# Nanobody side chains against a Cryobacterium sigma factor

The target was a sigma-70 family RNA polymerase sigma factor from Cryobacterium, possibly a single domain of the full protein. Sigma factors direct bacterial RNA polymerase to promoters.

Target sequence: MVTPLTGVSDQQKLMRSMASGSQAAFGLIYDQLSVPTFAICNHYLKSPAAVDEAMCGLWLYVWRNAAMLSGLGGSPWSIIIGTAERHAAYHAQTERLAREADISVVARR

Starting nanobody (VHH) sequence: EVQLLESGGGEVQPGGSLRLSCAASGFVFFISGMSWYRQAPGKQREWVSTIQPFGGTQYAESVKGRFTISRDNAKNTLYLQMSSLRAEDTAVYYCAKQRFFSRNPSSPSSVSYWGQGTLVTVKP

Co-folded model of the target and the binder:
């Protein structure tokens, strides 16, 4: 059973609190979005290490940019989910290109 | 890039105390589960203790009641307070960052990054 998401007004309150430096607010946001953001990363990435790197980078980005993200309007959860999609896709392309480069180097020998 | 830098190791008499520290950077520390592991000469690396985000702690039976894991999120620092030390506690102690999704906090498979280690020697 999927837990109901927090309403947009409450999402915005939590985002502003995180933007003010609240670690507790970050924890509440993470608790609600960690499962869907993990699912996105796991969908795009093939290795557990890549999934963890993408999750780490995503949530570090959210923490560092909370003020900017809180000012974009609309649903903060939707913004974070969209960010996760772009972030995971970027990491997937980088992962693929690194594999292709390694194969190409070996093949040239 | 994730960095984990342990310190506080040294020599101590049986029954003595030490406090280990691990300075962390390159990730969101306060939402990350953190662990201590140890490896005695000739043995496999062994789980010691885990602290979850927001306070939950677990301990190996061999250290329960003697060791206390804690964290200072303002300083991005993990601690292990060790007391009533015994010769069998002699090991290299490693700071470890858990994966953001870890279902088994006592398993090495849940660790995403390892520190370099700090040596603790309890004199016989």
């Amino acid at each position: 059973m999927v837990t109901p998401l927090t309403g947009v007004s409450d999402q915005q309150k939590l985002m502003r609190s995180m933007a003010s430096g609240s670690q507790a607010a970050f924890g509440l946001i993470y608790d609600q979005l960690s499962v869907p953001t993990f699912a996105i990363c796991n969908h795009y990435l093939k290795s557990p290490a890549a999934v963890d790197e993408a999750m780490c980078g995503l949530w570090l980005y959210v923490w560092r940019n909370a003020a900017m993200l809180s000012g974009l309007g609309g649903s903060p959860w939707s913004i974070i989910i969209g960010t996760a999609e772009r972030h995971a896709a970027y990491h997937a392309q980088t992962e693929r290109l690194a594999r292709e480069a390694d194969i190409s180097v070996v093949a040239r020998r | 890039e994730v960095q984990l830098l342990e310190s506080g190791g040294g020599e101590v008499q049986p029954g003595g105390s030490l406090r280990l520290s691990c300075a962390a950077s390159g990730f969101v520390f306060f939402i990350s589960g953190m662990s201590w592991y140890r490896q005695a000469p000739g043995k496999q690396r062994e789980w010691v203790s885990t602290i979850q985000p927001f306070g939950g702690t677990q301990y190996a039976e061999s250290v329960k009641g003697r060791f206390t894991i804690s964290r200072d999120n303002a300083k991005n620092t993990l601690y292990l307070q060790m007391s009533s030390l015994r010769a069998e506690d002699t090991a290299v102690y490693y700071c470890a960052k858990q994966r953001f999704f870890s279902r088994n906090p006592s398993s090495p498979s849940s660790v995403s990054y390892w520190g370099q280690g700090t040596l603790v020697t309890v004199k016989p």

The site lay on helices of the target. It combined aromatic residues (Phe26, Tyr30, Phe38, Trp59, Trp63) and other nonpolar ones (Val35, Met55, Cys56, Leu60) with acids such as Asp52. All structures here were modeled, so every effect on binding should be read as a prediction, not a measurement.

Each candidate was made by mutating the current lead, meaning the best nanobody so far, and was ranked against it. Mutations were carried forward only when the candidate ranked higher.

## The hydrophobic contacts of CDR1 and CDR3

The first candidate had leucine in place of Gly26 and histidine in place of Phe30, both in the CDR1 loop, and it ranked lower. The binder's Gly26 had made no steady contact, whereas its Phe30 had rested against target Gln23, Phe26 and Trp63. The mutant could not be placed reliably on the target. A smaller, more polar ring may have suited that aromatic patch poorly, but the effects of the two mutations could not be separated.

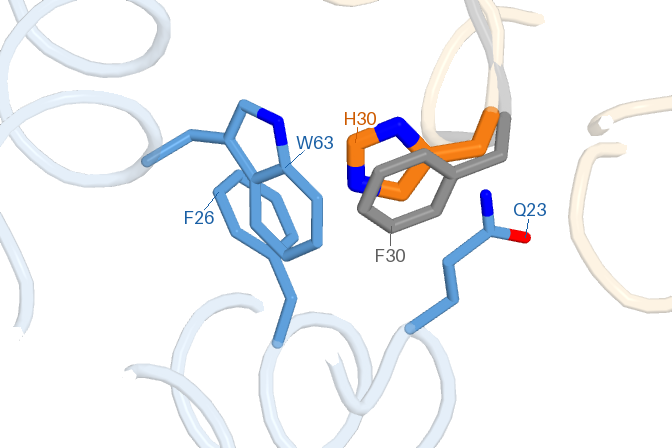
Histidine in place of Phe30 is overlaid on the earlier pose beside target Gln23, Phe26 and Trp63, with the old side chain gray, the new one orange and target residues blue. Dashes in these pictures mark polar contacts in a single prediction; the text counts only contacts that most of the models share.

With leucine in place of Ile31 in CDR1 and proline in place of Phe100 in CDR3, the predicted effect was negative. Ile31 had touched target Phe26. Phe100 had packed against target Tyr30, Met55 and Cys56 while its backbone hydrogen-bonded to Tyr30 and Asp52. No dependable pose emerged for the mutant. Proline lacks an amide hydrogen and restricts the backbone, which made it a plausible cause, although this pair alone could not establish that.

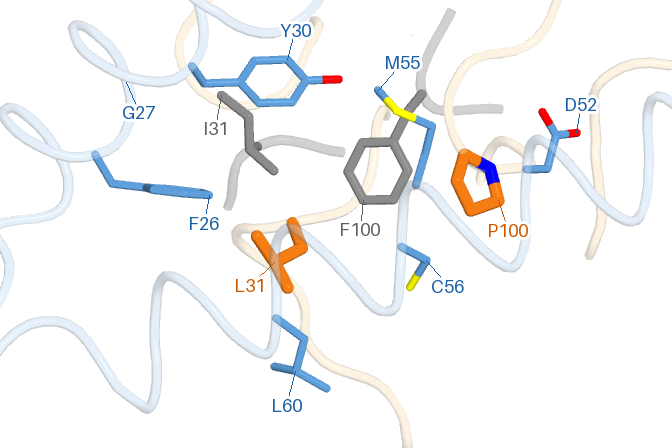
Proline in place of Phe100 and leucine in place of Ile31 appear with target Phe26, Tyr30, Asp52, Met55 and Cys56.

Leucine in place of Ile31, taken alone, ranked about level with the current lead. It kept the contact with target Phe26 and also reached Trp59. The position evidently accepted either aliphatic isomer, which pointed to proline as the source of the preceding loss.

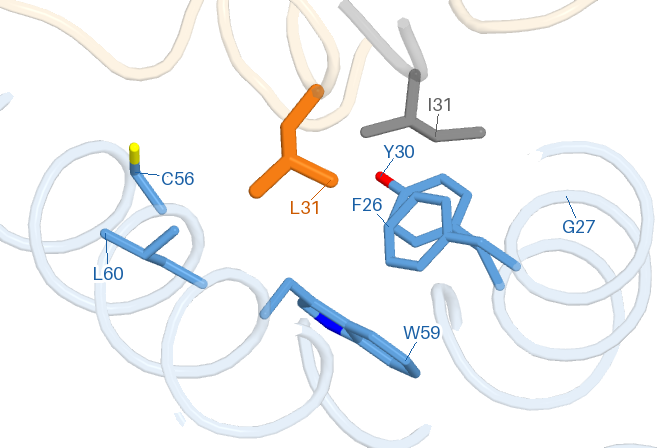
Leucine in place of Ile31 is shown with target Phe26, Tyr30, Trp59 and Leu60.

Tyrosine in place of Phe100 left the ranking essentially unchanged. The new residue still lay against target Tyr30, Met55 and Cys56 and added Phe38 and Asp52, but it kept only the backbone hydrogen bond to Asp52. Elsewhere, binder Lys97 met target Cys56 and binder Ser112 met target Asp52. The added packing may have offset the lost bond.

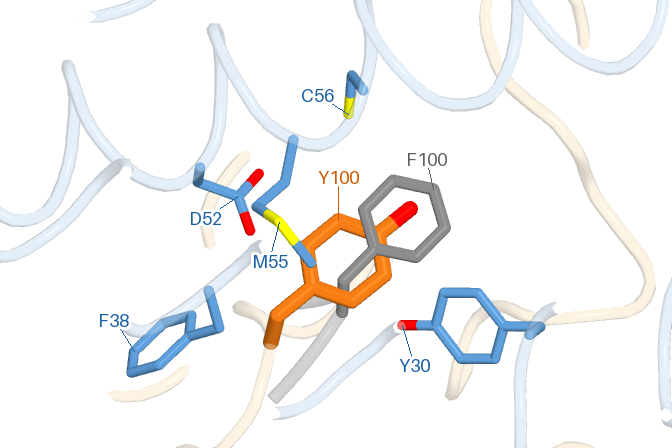
Tyrosine in place of Phe100 is drawn among target Tyr30, Phe38, Asp52, Met55 and Cys56.

The next candidate combined leucine in place of Val28 in CDR1 with tyrosine in place of Phe101 in CDR3, and the predicted effect was neutral. Valine had touched only target Leu60, while leucine also reached Phe26 and Trp63. Phe101 had covered target Ser34, Val35 and Phe38, of which tyrosine retained only Phe38. A gain in one loop might have cancelled a loss in the other, or neither mutation may have mattered much.

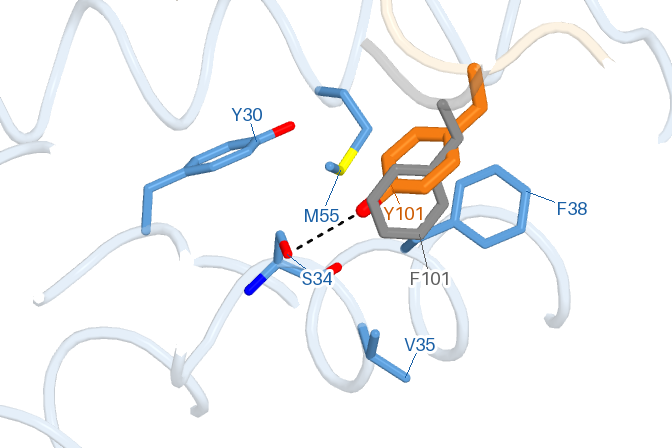
Tyrosine in place of Phe101 appears beside target Ser34, Val35 and Phe38.

Lysine in place of Arg99, in CDR3, ranked about the same as the current lead. Arginine had packed against target Pro48 and Asp52 and formed a hydrogen bond to the Pro48 backbone. Lysine preserved the positive charge but touched only Asp52, suggesting that the interactions with Pro48 brought little net benefit.

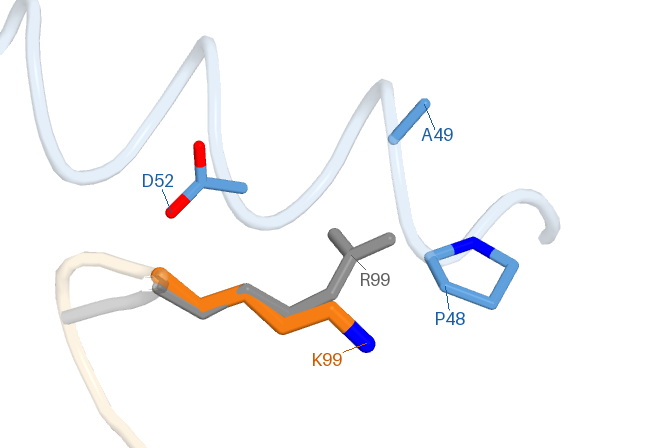
Lysine in place of Arg99 is shown near target Pro48, Ala49 and Asp52.

For arginine in place of Phe100, the predicted effect was negative. The ring that had lain on target Tyr30, Met55 and Cys56 was gone, and the nanobody's placement became uncertain. Although target Asp52 was close, the side chain's surroundings were mostly nonpolar, so the cost of stripping water from a charged group probably went unpaid.

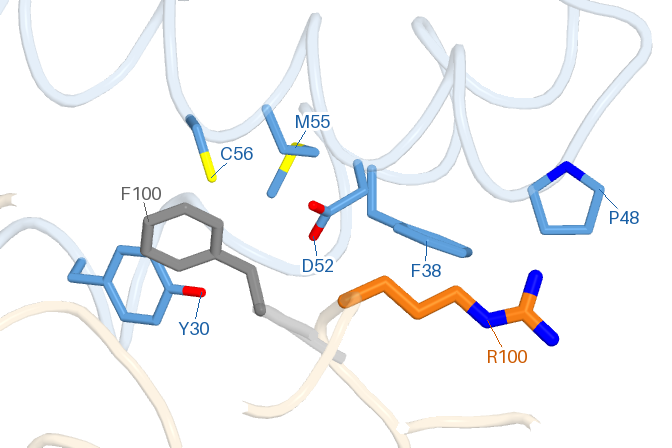
Arginine in place of Phe100 is drawn with target Tyr30, Asp52, Met55 and Cys56.

A candidate with serine in place of Phe30 ranked lower. It gave no trustworthy pose from which to read new contacts. Serine is small and polar and presumably could not cover target Gln23, Phe26 and Trp63 as the phenyl ring had. Because this was a single mutation, the loss could be assigned to binder position 30.

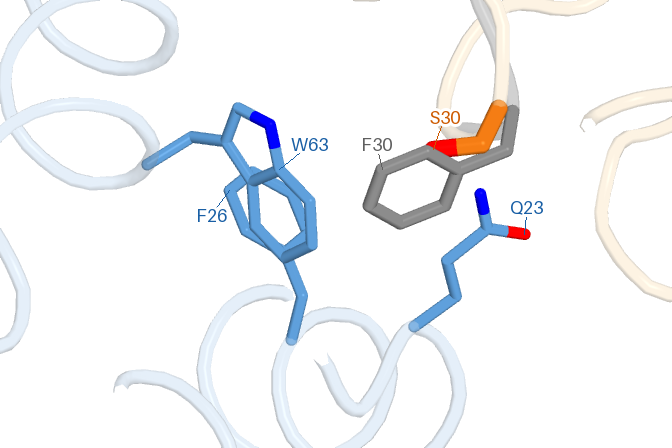
Serine in place of Phe30 is overlaid on the earlier pose with target Gln23, Phe26 and Trp63.

## CDR1 beside the target's Leu60

Tryptophan in place of Val28 made no appreciable difference to the ranking. The indole kept valine's contact with target Leu60 and extended to Arg64. That so large a ring fitted without penalty suggested open space around this position.

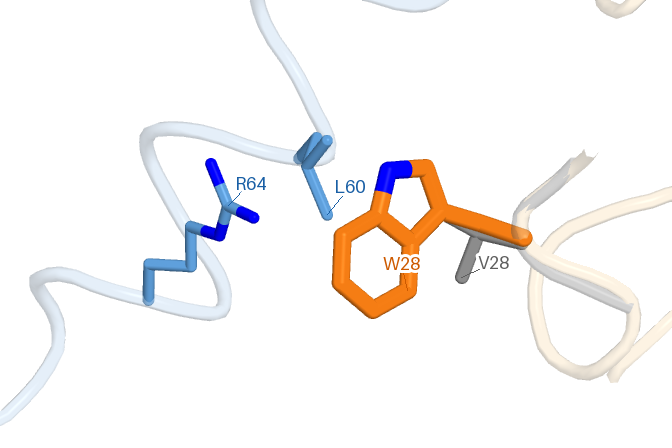
Tryptophan in place of Val28 appears with target Leu60 and Arg64, with the old binder overlaid on the new pose.

With tyrosine in place of Val28, the predicted effect was neutral. Tyrosine lay against target Leu60 and hydrogen-bonded to Arg64, and binder Phe101 gained a contact with target Met55. Hydrogen bonds near solvent often just replace bonds to water, which may be why this one brought no advantage. The starting nanobody remained the current lead.

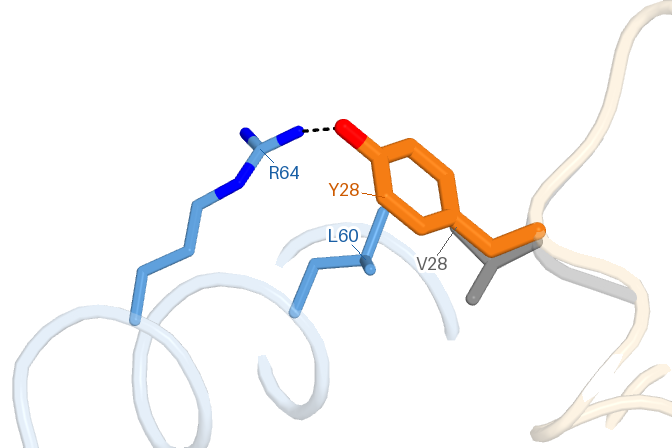
Tyrosine in place of Val28 is shown by target Leu60 and Arg64, with the old binder overlaid on the new pose.

## CDR3 along the nonpolar and acidic surfaces

Isoleucine in place of Arg99, together with methionine in place of Phe100, ranked higher. Ile99 gave up arginine's contacts with target Pro48 and packed only against Asp52. Met100 preserved the backbone hydrogen bonds to target Tyr30 and Asp52 and the packing on Tyr30, Met55 and Cys56, and it also reached Trp59. A flexible nonpolar chain may have followed this surface better than a rigid ring, but the comparison could not divide the credit. Both mutations were carried forward.

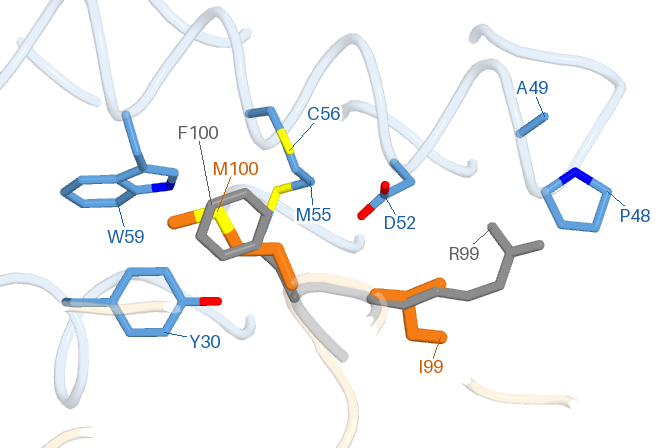
Isoleucine in place of Arg99 and methionine in place of Phe100 appear with target Tyr30, Pro48, Asp52, Met55, Cys56 and Trp59.

The predicted effect of isoleucine in place of Val28 plus glycine in place of Phe101 was negative. In the current lead Val28 touched target Phe26 and Leu60, and isoleucine kept only Leu60. Glycine lost the ring's packing on target Ser34, Val35 and Phe38. Its backbone hydrogen-bonded to target Tyr30, while binder Met100 lost its own bond to that residue. Given the earlier tolerance at position 28, removal of the ring was the likelier cause, though it was not tested alone.

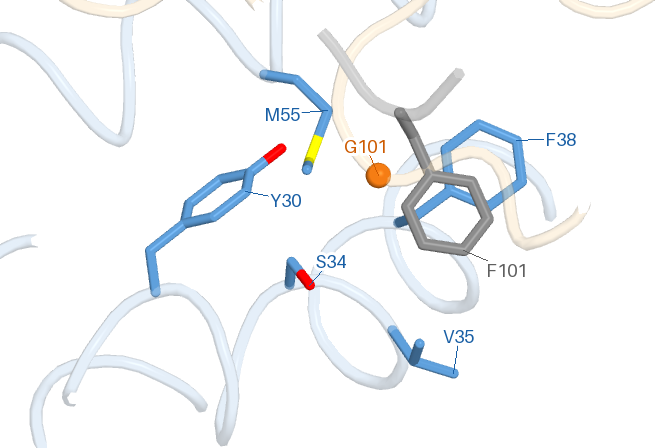
Glycine in place of Phe101 is drawn with target Tyr30, Ser34, Val35 and Phe38.

Arginine in place of Tyr113, at the end of CDR3, had a positive predicted effect. Tyrosine had made no steady contact with the target, whereas arginine formed a salt bridge with target Glu53. The gain plausibly came from adding a complementary charge without sacrificing existing packing against the target. This candidate became the current lead.

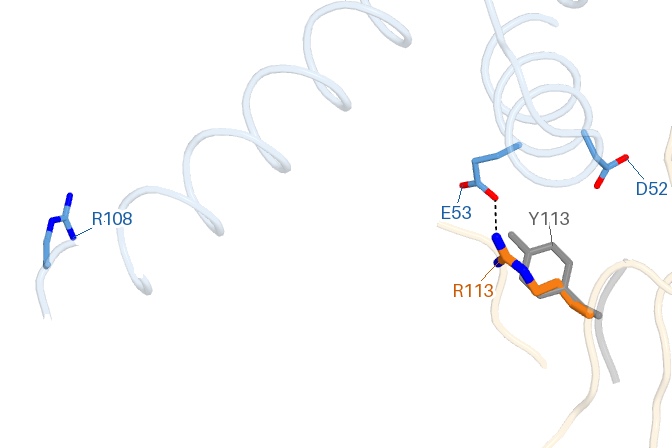
Arginine in place of Tyr113 is shown with target Asp52, Glu53 and Arg108.

## The aromatic patch and the target's aspartates

A candidate bearing isoleucine in place of Phe30 and tyrosine in place of Ile31 ranked far lower. Binder Phe30 had contacted target Gln23, Phe26 and Trp63, and binder Ile31 had by now been touching target Phe26 and Tyr30. The mutant had no reliable pose. Loss of the flat ring at position 30, crowding by a new ring at 31, or both could have been responsible.

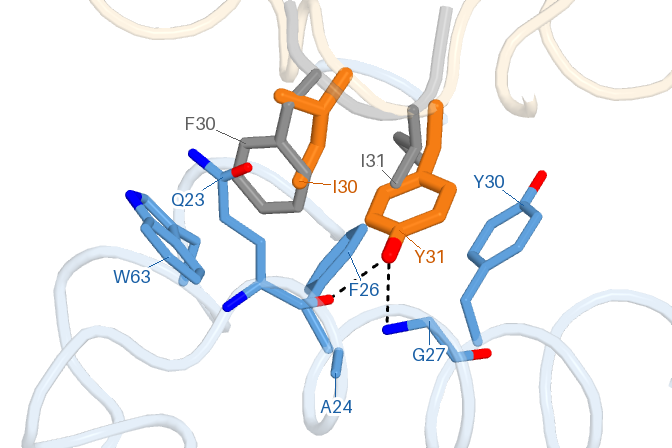
Isoleucine in place of Phe30 and tyrosine in place of Ile31 appear with target Gln23, Phe26, Tyr30 and Trp63.

Arginine in place of Ile99 restored the starting residue, and the predicted effect was strongly negative. Isoleucine had packed against target Asp52, but arginine only grazed Pro48, Ala49 and Asp52, and the pose shifted. Binder Phe54 gained a contact with target Phe26, while binder Phe27, Val28 and Ile31 lost theirs with target Cys56, Phe26 and Tyr30, respectively.

This reversal isolated position 99 and showed that isoleucine mattered, at least alongside Met100 and Arg113. A compact, branched side chain may have seated the loop better than a long cationic one, even next to an acid.

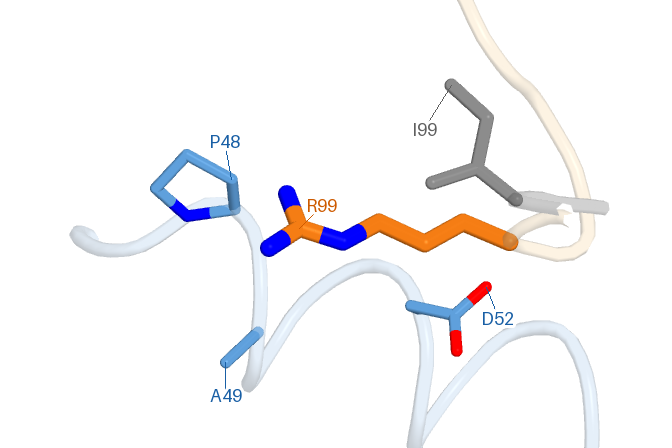
Arginine in place of Ile99 is drawn near target Pro48, Ala49 and Asp52.

In CDR2, lysine in place of Pro53 ranked higher and was carried forward. Proline had no steady contact, and lysine only brushed target Asp31, so the contacts did little to explain the gain. Longer-range attraction to the acid or a freer loop backbone were possible reasons.

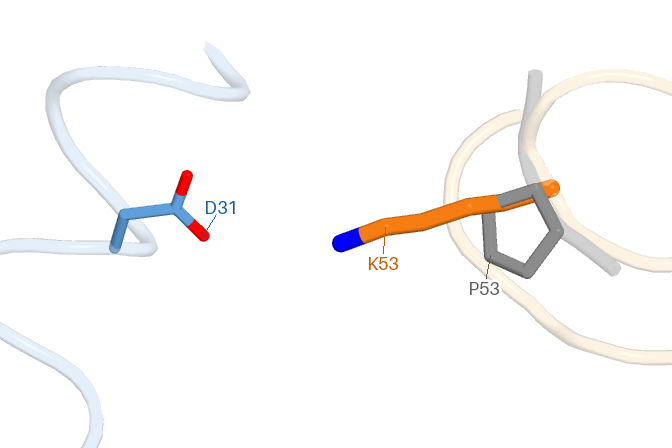
Lysine in place of Pro53 is shown with target Asp31.

With serine in place of Met100, the candidate ranked lower. Methionine's backbone hydrogen bonds and its packing on target Tyr30, Met55, Cys56 and Trp59 gave way to faint contact with Tyr30 and Asp52. Binder Val28 also lost a contact with target Trp59. Serine was probably too short and polar for a space that had accepted phenylalanine, tyrosine and methionine.

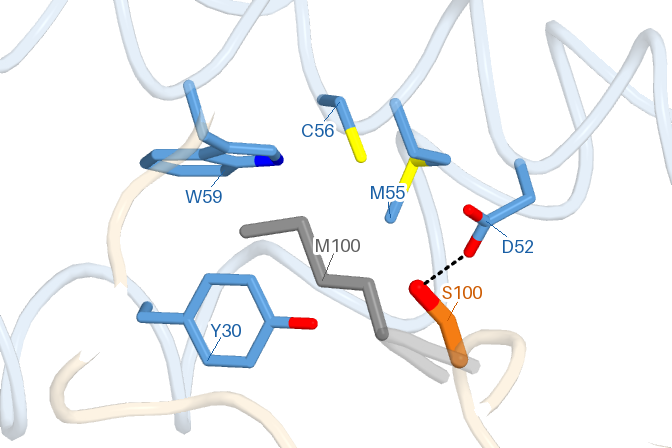
Serine in place of Met100 appears among target Tyr30, Asp52, Met55, Cys56 and Trp59.

Serine in place of Phe30, now made in the current lead, ranked far lower. It kept the contact with target Gln23 but lost Phe26 and Trp63. Binder Val2 and Phe27 came away from target Cys56, and binder Val28 from target Trp59. New contacts of binder Ile31 with target Trp59 and binder Phe54 with target Asp31 did not compensate. The ring seemed both to cover the aromatic patch and to position its neighbors.

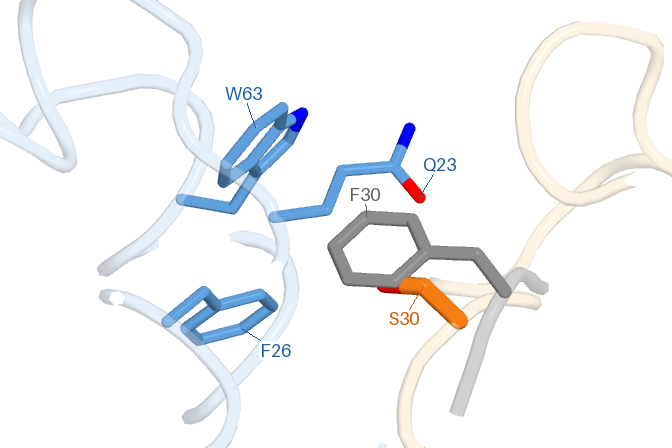
Serine in place of Phe30 is drawn beside target Gln23, Phe26 and Trp63.

## The interface as a whole

The best design carried lysine in place of Pro53, isoleucine in place of Arg99, methionine in place of Phe100 and arginine in place of Tyr113. It ranked far higher than the starting nanobody, and its interface was predicted with confidence.

Final sequence: EVQLLESGGGEVQPGGSLRLSCAASGFVFFISGMSWYRQAPGKQREWVSTIQKFGGTQYAESVKGRFTISRDNAKNTLYLQMSSLRAEDTAVYYCAKQIMFSRNPSSPSSVSRWGQGTLVTVKP

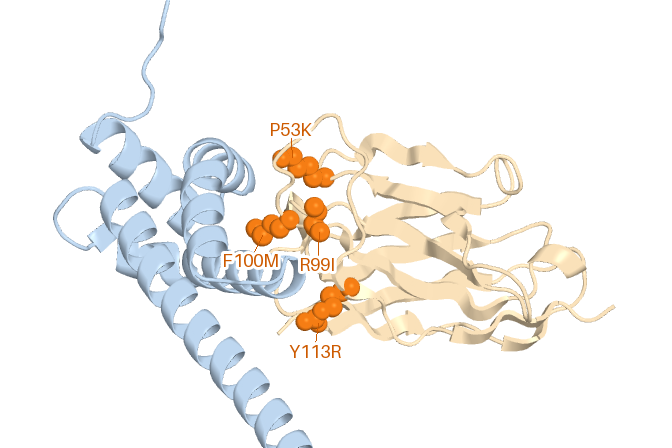
The whole final complex is shown with the target pale blue, the binder pale orange and the side chains that differ from the start as orange spheres.

The predictions favored a binder anchored by hydrophobic side chains in two loops. In CDR1, that meant phenylalanine at position 30 against target Phe26 and Trp63, supported by isoleucine or leucine at 31. Position 28 accepted aliphatic and aromatic residues without rewarding extra size. In CDR3, it meant compact isoleucine at 99, a sizable, largely nonpolar residue such as methionine at 100 with its backbone free to hydrogen-bond, and probably an aromatic ring at 101 against target Phe38.

Around those anchors, the predictions favored positive charges facing the target's acids: binder Lys97, which was never varied, in a salt bridge with Asp52, binder Arg113 paired with Glu53 and, more tentatively, binder Lys53 near Asp31. They disfavored arginine at binder positions 99 and 100, serine or probably proline at 100, and probably glycine at 101. Every candidate that gave up the binder's Phe30 ranked lower.